# Reshaping a minibinder against a MerR-type domain

The starting design is a 91-residue minibinder that lays its first two helices across an HTH merR-type domain-containing protein from Rhodobacterales. All structures here are generated by modelling, and every effect on binding is predicted from them rather than measured.

Target sequence: MNPIIDSTLNGIFSASEVSNLTGARPESVQNWIKRKLIVGHRKIEGGGSQGKHRRFTFFNVMEIAVAQTLMDMHMGAKEAFAAAAQFAHFTGGGEVFGLPEREAALPFHHRHGDTIFGVAADRTFEELWDAGSNYDTYGKLRRHLGSEHFLTVNASEVFNTVCARMQYHPFEVLDAAYPKDAKL

Starting binder: MEEIDRLERIAILRFLEQQLNIAEDLDDDDVPEFLESLQKRLTKFAKRLGLDKLAKKVDKKFEKIYNKNGSPTPDDAKKLIEEIVEIIEKE

Predicted complex (target, then binder):
């Protein structure tokens, strides 16, 4: 049992907490729930009258945070949530791509640099970037997205902001989530 | 019932479409690792959302390919992904 993981990755959050953590307006969060845009929405349905409160997971928090960033760049909500779900609910990376493993809703461990989430029409891909490294971030994103047109989200910065708002240091969360990387 | 809902279906079908594209470019030597990773990703998603029946159906499909004589090929991986897509669409 790791108390950092229990409070972050295993955490359960109210609609008010989700709004505070993601920066999304409360009315927007309610609208997206009603429109059934959030993965697992049936499990967060509740709330409204009669004292029932909605229960969001950390995966939902990151899904909403990433979707909000995409919508700030004028992506439509359905498309933004469809893309964000790929980051938030599925793992990524792996040796096939010359990348470390990435856990759902998390960037790669910070030792590898920043995680850049690329979004094209109906494809997504996560790549590494670091100013002092020779990563071919743009070339790999273009290749895997199959497009010369795509949006990028610095998922590490999104995650760092969410962690800071939860009053946890993002590196401590990533060390707990990626013990192999933390030991190096 | 632990039934996959519409949005969950859309998310996993999009994920599988991307995996199919990856499988088209796989080297033969990468196929076993790709399949192990794909199985883990699918079952983690299903279990996290309380879709235990889906996780079991997925595991059975992977068990069949692991029990096949010889090493799986990229075409075997593509066919497996297509079979899983059919499961998801019929749920």
């Amino acid at each position: 049992m790791n108390p950092i993981i229990d409070s972050t990755l295993n955490g359960i959050f109210s609609a008010s907490e989700v709004s505070n953590l993601t920066g999304a307006r409360p009315e927007s969060v309610q609208n997206w729930i009603k429109r059934k845009l959030i993965v697992g929405h049936r499990k967060i349905e509740g709330g409204g009258s009669q004292g029932k409160h909605r229960r969001f997971t950390f995966f939902n928090v990151m899904e909403i945070a990433v979707a909000q960033t995409l919508m700030d760049m004028h992506m439509g909500a359905k498309e933004a949530f469809a893309a964000a779900a790929q980051f938030a609910h599925f793992t990524g990376g792996g040796e096939v791509f010359g990348l470390p493993e990435r856990e759902a809703a998390l960037p790669f461990h910070h030792r590898h640099g920043d995680t850049i989430f690329g979004v094209a029409a109906d494809r997504t891909f996560e790549e590494l970037w670091d100013a002092g490294s020779n990563y071919d971030t743009y070339g790999k994103l273009r290749r895997h997205l199959g497009s010369e047109h795509f949006l990028t989200v610095n998922a590490s910065e999104v995650f760092n902001t969410v962690c800071a708002r939860m009053q946890y240091h993002p590196f401590e969360v990533l060390d707990a989530a990626y013990p192999k990387d933390a030991k190096l | 019932m632990e039934e996959i809902d519409r949005l969950e279906r859309i998310a996993i079908l999009r994920f599988l479409e991307q995996q199919l594209n990856i499988a088209e470019d796989l080297d033969d030597d990468d196929v076993p690792e790709f399949l192990e990773s794909l199985q883990k990703r699918l079952t983690k998603f299903a279990k996290r959302l309380g879709l235990d029946k889906l996780a079991k159906k997925v595991d059975k499909k992977f068990e069949k390919i692991y029990n096949k004589n010889g090493s799986p090929t990229p075409d075997d991986a593509k066919k497996l992904i297509e079979e899983i897509v059919e499961i998801i669409e019929k749920e």

On binder helix 1, Leu7 rests against target residues Lys36 to Ile38, while Ala11, Ile12 and Phe15 gather around target Phe90. Farther along, Gln18 hydrogen-bonds to the backbone of target Thr124, and Ile22 meets target Phe97. On binder helix 2, Phe45 covers target His89 and Phe90, and Lys44 pairs with target Glu103. Each step modifies the baseline, meaning the best design so far.

## Step 1: E8R + I22A

With E8R + I22A, the design is predicted to bind far worse. In the baseline, binder Glu8 grazes target Val39 and Gly40, and binder Ile22 lies against target Phe97. The variant cannot be placed reliably on the target, so its contacts are unknown. The charge reversal, the loss of hydrophobic bulk or both could be responsible, and neither change is kept.

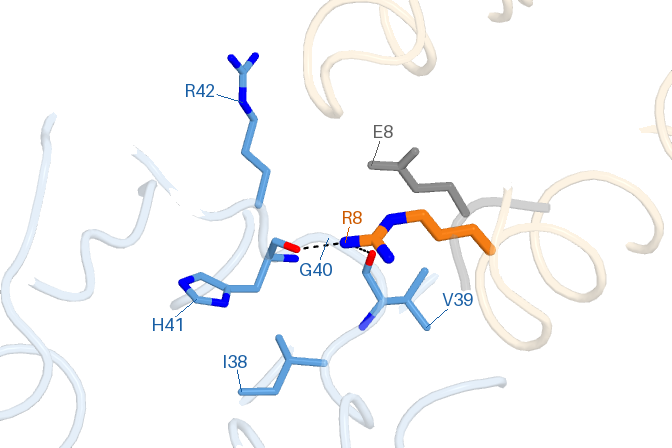
Binder change E8R near target Ile38 to Arg42, with the old side chain gray, the new one orange and target residues blue. Throughout, dashed lines are the polar contacts of just the one model drawn; a bond that most other predictions lack is treated as absent in the text.

## Step 2: D25L

D25L is predicted to be damaging and is dropped. Neither aspartate nor leucine makes a lasting target contact from this position on helix 1. Elsewhere, binder Asp5 gains a salt bridge with target Arg42, and binder Arg14 meets target Asp122. These contacts do not explain the decline.

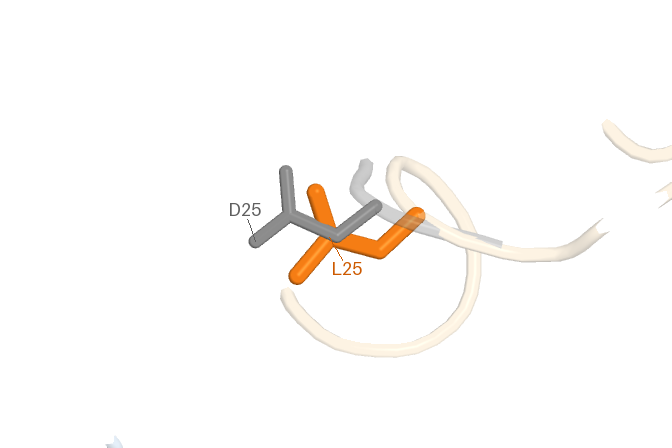
Binder change D25L, with no target residue near enough to draw.

## Step 3: E8S + Q18K

The E8S + Q18K variant is predicted to bind worse, so the baseline stays. Binder Ser8 gains a hydrogen bond to the backbone of target Gly40. Binder Lys18, however, only brushes target Gln86 and Thr124, losing the bond that glutamine made to the Thr124 backbone. Binder Arg14 also leaves target Gln86. A long, positive side chain may suit position 18 poorly, though the two changes cannot be separated.

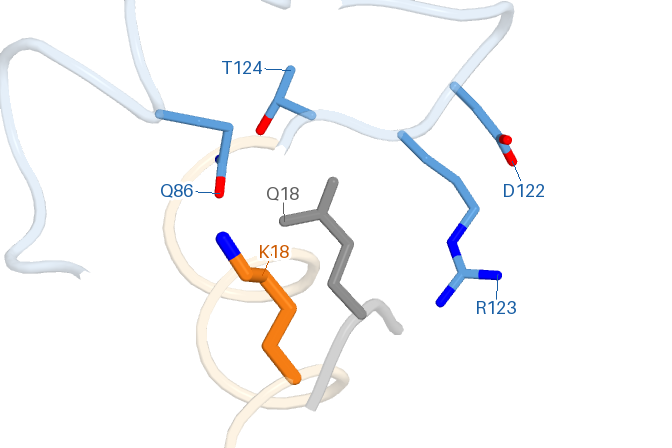
Binder change Q18K beside target Gln86, Asp122, Arg123 and Thr124.

## Step 4: Q18E + L26Q

Q18E + L26Q is predicted to be severely damaging and is discarded. Binder Glu18 retains the hydrogen bond to the target Thr124 backbone, and Gln26, in a binder loop, skims target Val96 as leucine did. The contacts therefore offer no explanation. One possibility is that a negative charge is costly so near target Asp122.

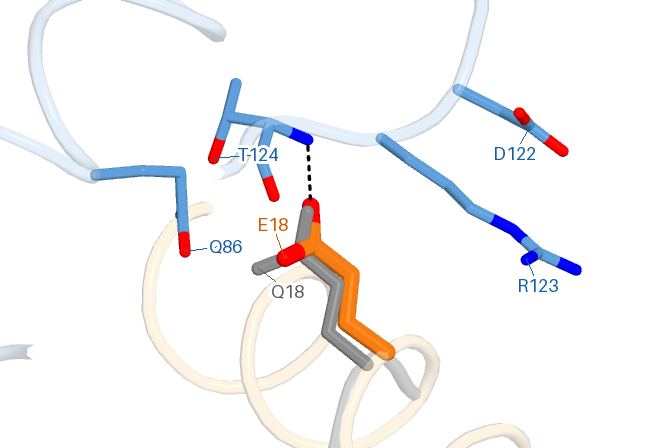
Binder change Q18E with target Gln86 and Asp122 to Thr124.

## Step 5: R14V + Q19M

Combining R14V + Q19M gives a design predicted to bind worse, and it is set aside. Binder Val14 still touches target Gln86, while position 19 has no stable target contact before or after. Binder Ile12 loses its packing against target Phe90, which suggests a loosening of the hydrophobic cluster there.

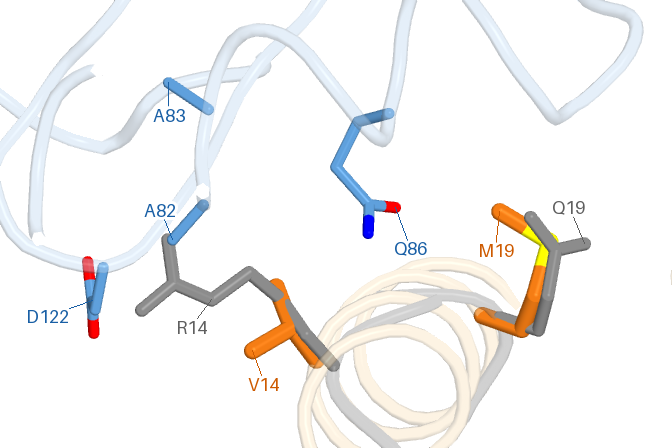
Binder changes R14V + Q19M with target Ala82, Ala83, Gln86 and Asp122.

## Step 6: E33Q + R48S

On helix 2, E33Q + R48S is predicted to be damaging and is not retained. Binder Gln33 replaces a like-charge encounter with target Glu95 by a hydrogen bond, which looks favorable in itself. Binder Arg48 had leaned on target Phe59 and bonded to the backbone of target His89, whereas the short Ser48 only grazes target Lys43. Losing arginine's reach is the likelier cost, although it is not tested alone.

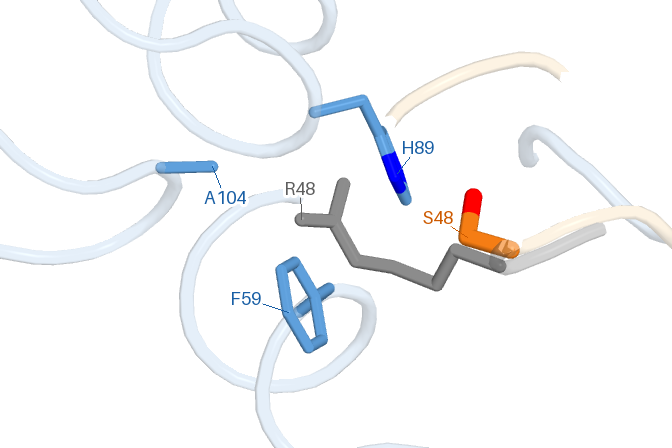
Binder change R48S with target Phe59, His89 and Ala104.

## Step 7: E3D

E3D is predicted to be tolerated, with no gain to displace the baseline. In the binder's opening loop, the backbone of Glu3 hydrogen-bonds to target Arg42, while Asp3 merely brushes target Lys43. That peripheral bond appears dispensable.

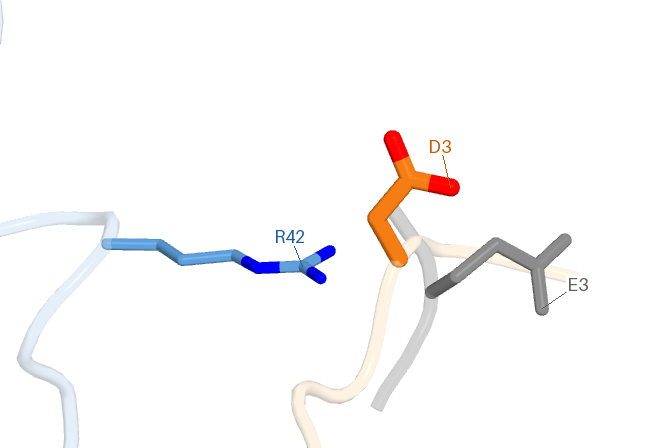
Binder change E3D next to target Arg42.

## Step 8: E33P

With E33P, the design is predicted to bind about as well as the baseline, which stays. Proline removes the binder's negative charge beside target Glu95, but also most of the contact with it. Relief of repulsion may offset the lost packing and proline's usual cost in a helix.

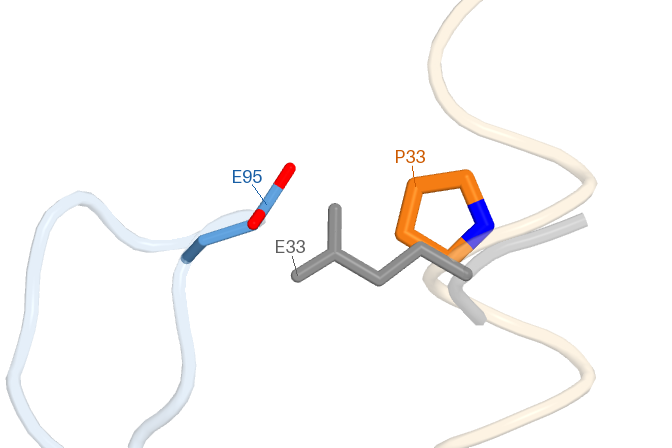
Binder change E33P beside target Glu95.

## Step 9: D5G + E8A

The pair D5G + E8A is predicted to bind worse and is rejected. Binder Asp5 had lightly touched target His41 and Arg42, and glycine holds no stable contact. Binder Ala8 keeps only a glancing contact with target Val39, and binder Arg41 loses its packing on target Gly92. Removing two acidic side chains may weaken attraction to the basic target segment around Arg42 and Lys43.

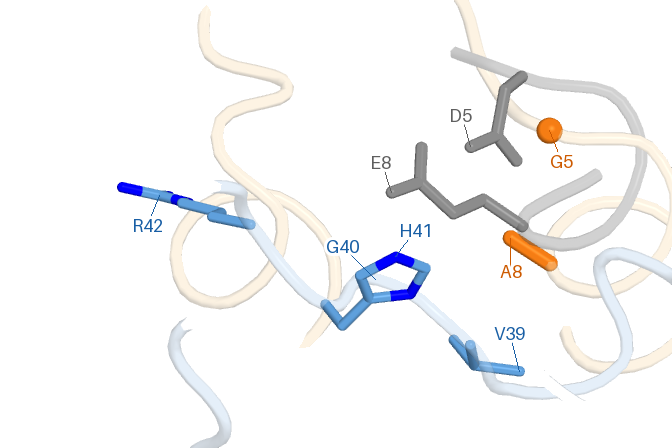
Binder changes D5G + E8A along target Val39 to Arg42.

## Step 10: N21D

N21D is predicted to be neutral and is not carried forward. Binder Asn21 scarcely reaches target Arg123, whereas Asp21 forms a salt bridge with it. Surface salt bridges often do little more than repay the cost of shedding water, which may be the case here.

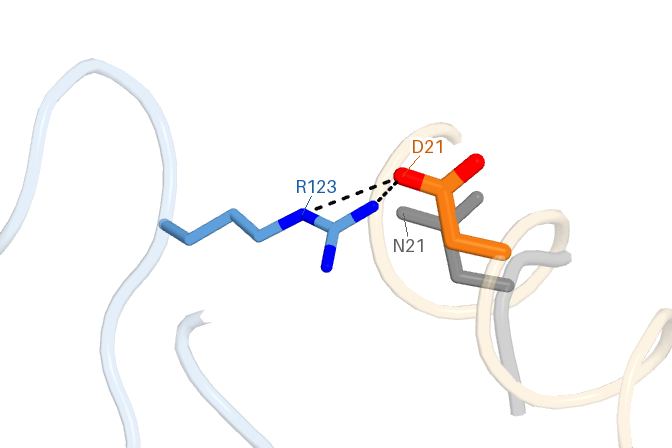
Binder change N21D beside target Arg123.

## Step 11: Q18N + N21F

Q18N + N21F is predicted to bind better and becomes the baseline. Binder Asn18, shorter than glutamine but still a neutral amide, preserves the bond to the target Thr124 backbone and adds packing against target Arg123. Binder Phe21 spreads over target Arg123, His144, Leu145 and Gly146, a surface that asparagine left almost untouched. Binder Arg14 also gains contact with target Asp122. Burial of the aromatic ring is a plausible source of the gain, but neither change is isolated.

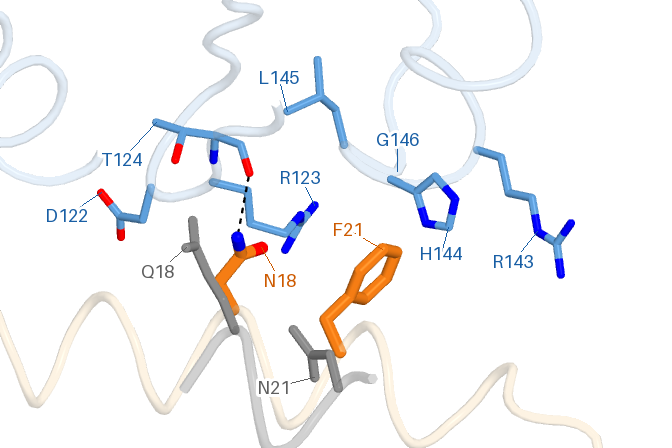
Binder changes Q18N + N21F with target Asp122 to Thr124 and Arg143 to Gly146.

## Step 12: E33N

E33N is predicted to be tolerated without benefit, leaving the baseline in place. Binder Glu33 sits close to the like charge of target Glu95, but in this baseline it also packs against target Val96 and bonds to its backbone. Asn33 only skims both residues. As with proline, reduced repulsion and reduced contact may cancel.

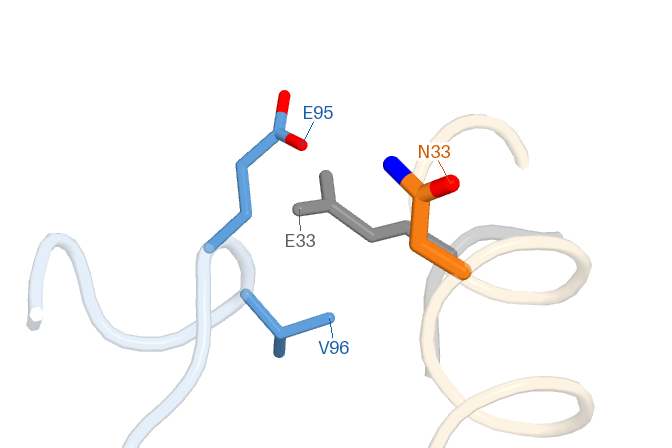
Binder change E33N with target Glu95 and Val96.

## Step 13: F21Y + F45P

After F21Y + F45P, the design is predicted to bind far worse, so both phenylalanines stay. Binder Tyr21 keeps target Arg123 but loses target His144 to Gly146. Binder Pro45 keeps target Phe90 but loses target His89. The added hydroxyl may fit its patch poorly, and proline, which lacks both an aromatic ring and a backbone NH, may disturb helix 2 where it is more engaged than at position 33. Either change could dominate.

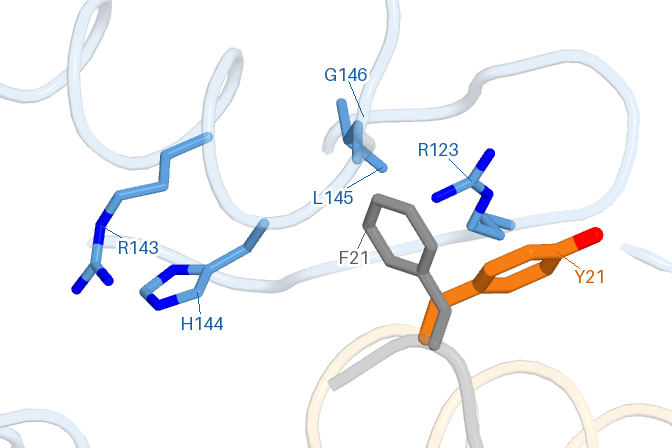
Binder change F21Y with target Arg123 and Arg143 to Gly146.

## Step 14: I22L

I22L is predicted to be advantageous and joins the baseline. Binder Ile22 packs only against target Phe97, while Leu22 also reaches target Phe125 and His144. Elsewhere, binder Phe34 meets target Phe97, and binder Arg41 forms a salt bridge with target Glu101. Leucine and isoleucine are the same size, so shape is the likely explanation: branching one carbon farther from the backbone seems to fit this aromatic cluster more closely.

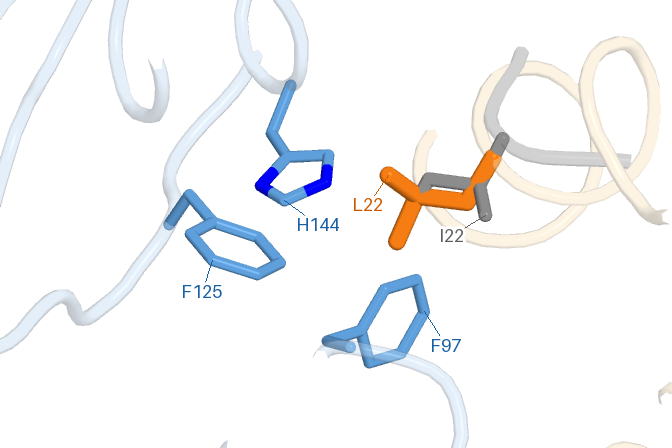
Binder change I22L among target Phe97, Phe125 and His144.

## Step 15: L22M + L49F

The L22M + L49F variant is predicted to bind about equally well and is not adopted. Binder Met22 holds target Phe97 and Phe125 but loses target His144. Binder Phe49 lies against target Val39, Gly40 and His89, giving up the bond from leucine's backbone to target Lys43. The gains and losses may balance, or each may be small.

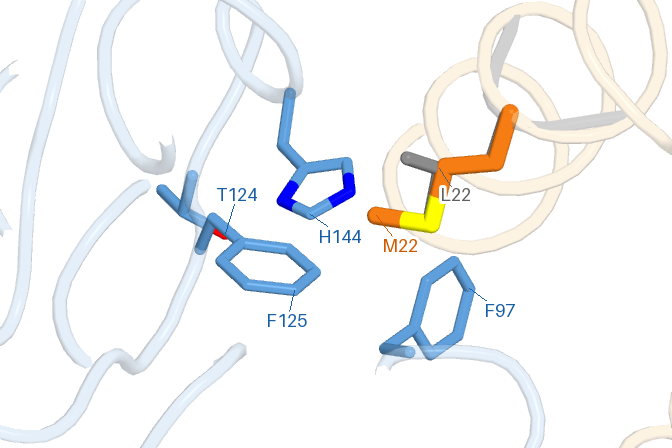
Binder change L22M with target Phe97, Thr124, Phe125 and His144.

## Step 16: E33K + R41A

With E33K + R41A, the design is predicted to bind better, and both changes are kept. Binder Lys33 turns the repulsion with target Glu95 into a salt bridge. Binder Ala41 only grazes target Phe90 and Thr91, surrendering arginine's bonds to the backbone of target Gly92 and Gly93 and its salt bridge with target Glu101. Meanwhile, binder Lys40 pairs with target Glu103, and binder Phe45 reaches target Val39. Since merely removing the charge at position 33 made no clear difference, the new attraction may matter, but the share due to R41A is unknown.

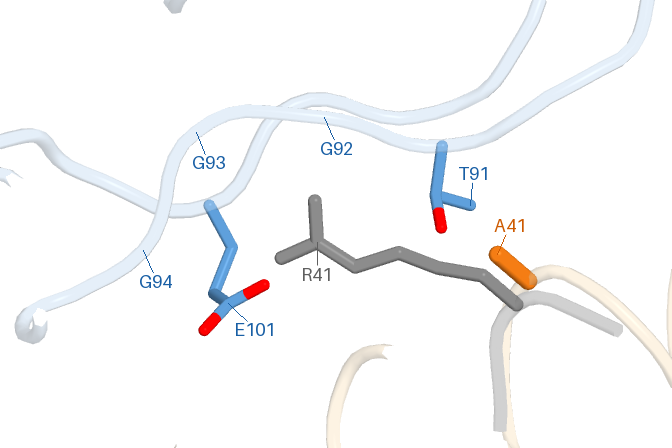
Binder change R41A beside target Thr91 to Gly94 and Glu101.

## The resulting design

The best design carries Q18N + N21F + I22L + E33K + R41A. It is predicted to bind far better than the start, and its interface is modelled with confidence.

Final binder: MEEIDRLERIAILRFLENQLFLAEDLDDDDVPKFLESLQKALTKFAKRLGLDKLAKKVDKKFEKIYNKNGSPTPDDAKKLIEEIVEIIEKE

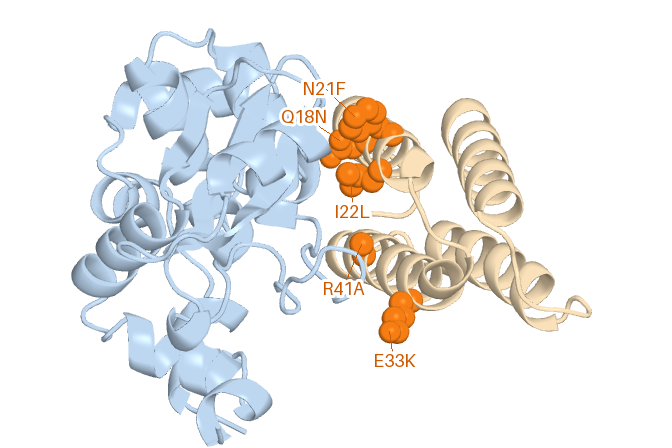
The whole final complex, with the target pale blue, the binder pale orange and side chains that differ from the start as orange spheres.

## What this target wants from a binder

The predictions favor hydrophobic packing in two regions. Binder Ala11, Ile12, Phe15 and Phe45 surround target Phe90. Farther along helix 1, phenylalanine at 21 covers target Arg123 and His144 to Gly146, and leucine at 22 fits among target Phe97, Phe125 and His144.

Around these regions, the favored binder has a neutral amide at 18 for the target Thr124 backbone, arginine at 14 for target Asp122, and arginine at 48 for target Phe59 and His89. Lysines at 33, 40 and 44 complement target Glu95 and Glu103, and binder Glu8 pairs with target Lys43.

The predictions disfavor leucine at binder position 25. On the weaker evidence of paired changes, they also argue against a charge at 18, loss of the acid at 8, small side chains at 14, 22 or 48, and tyrosine at 21 combined with proline at 45.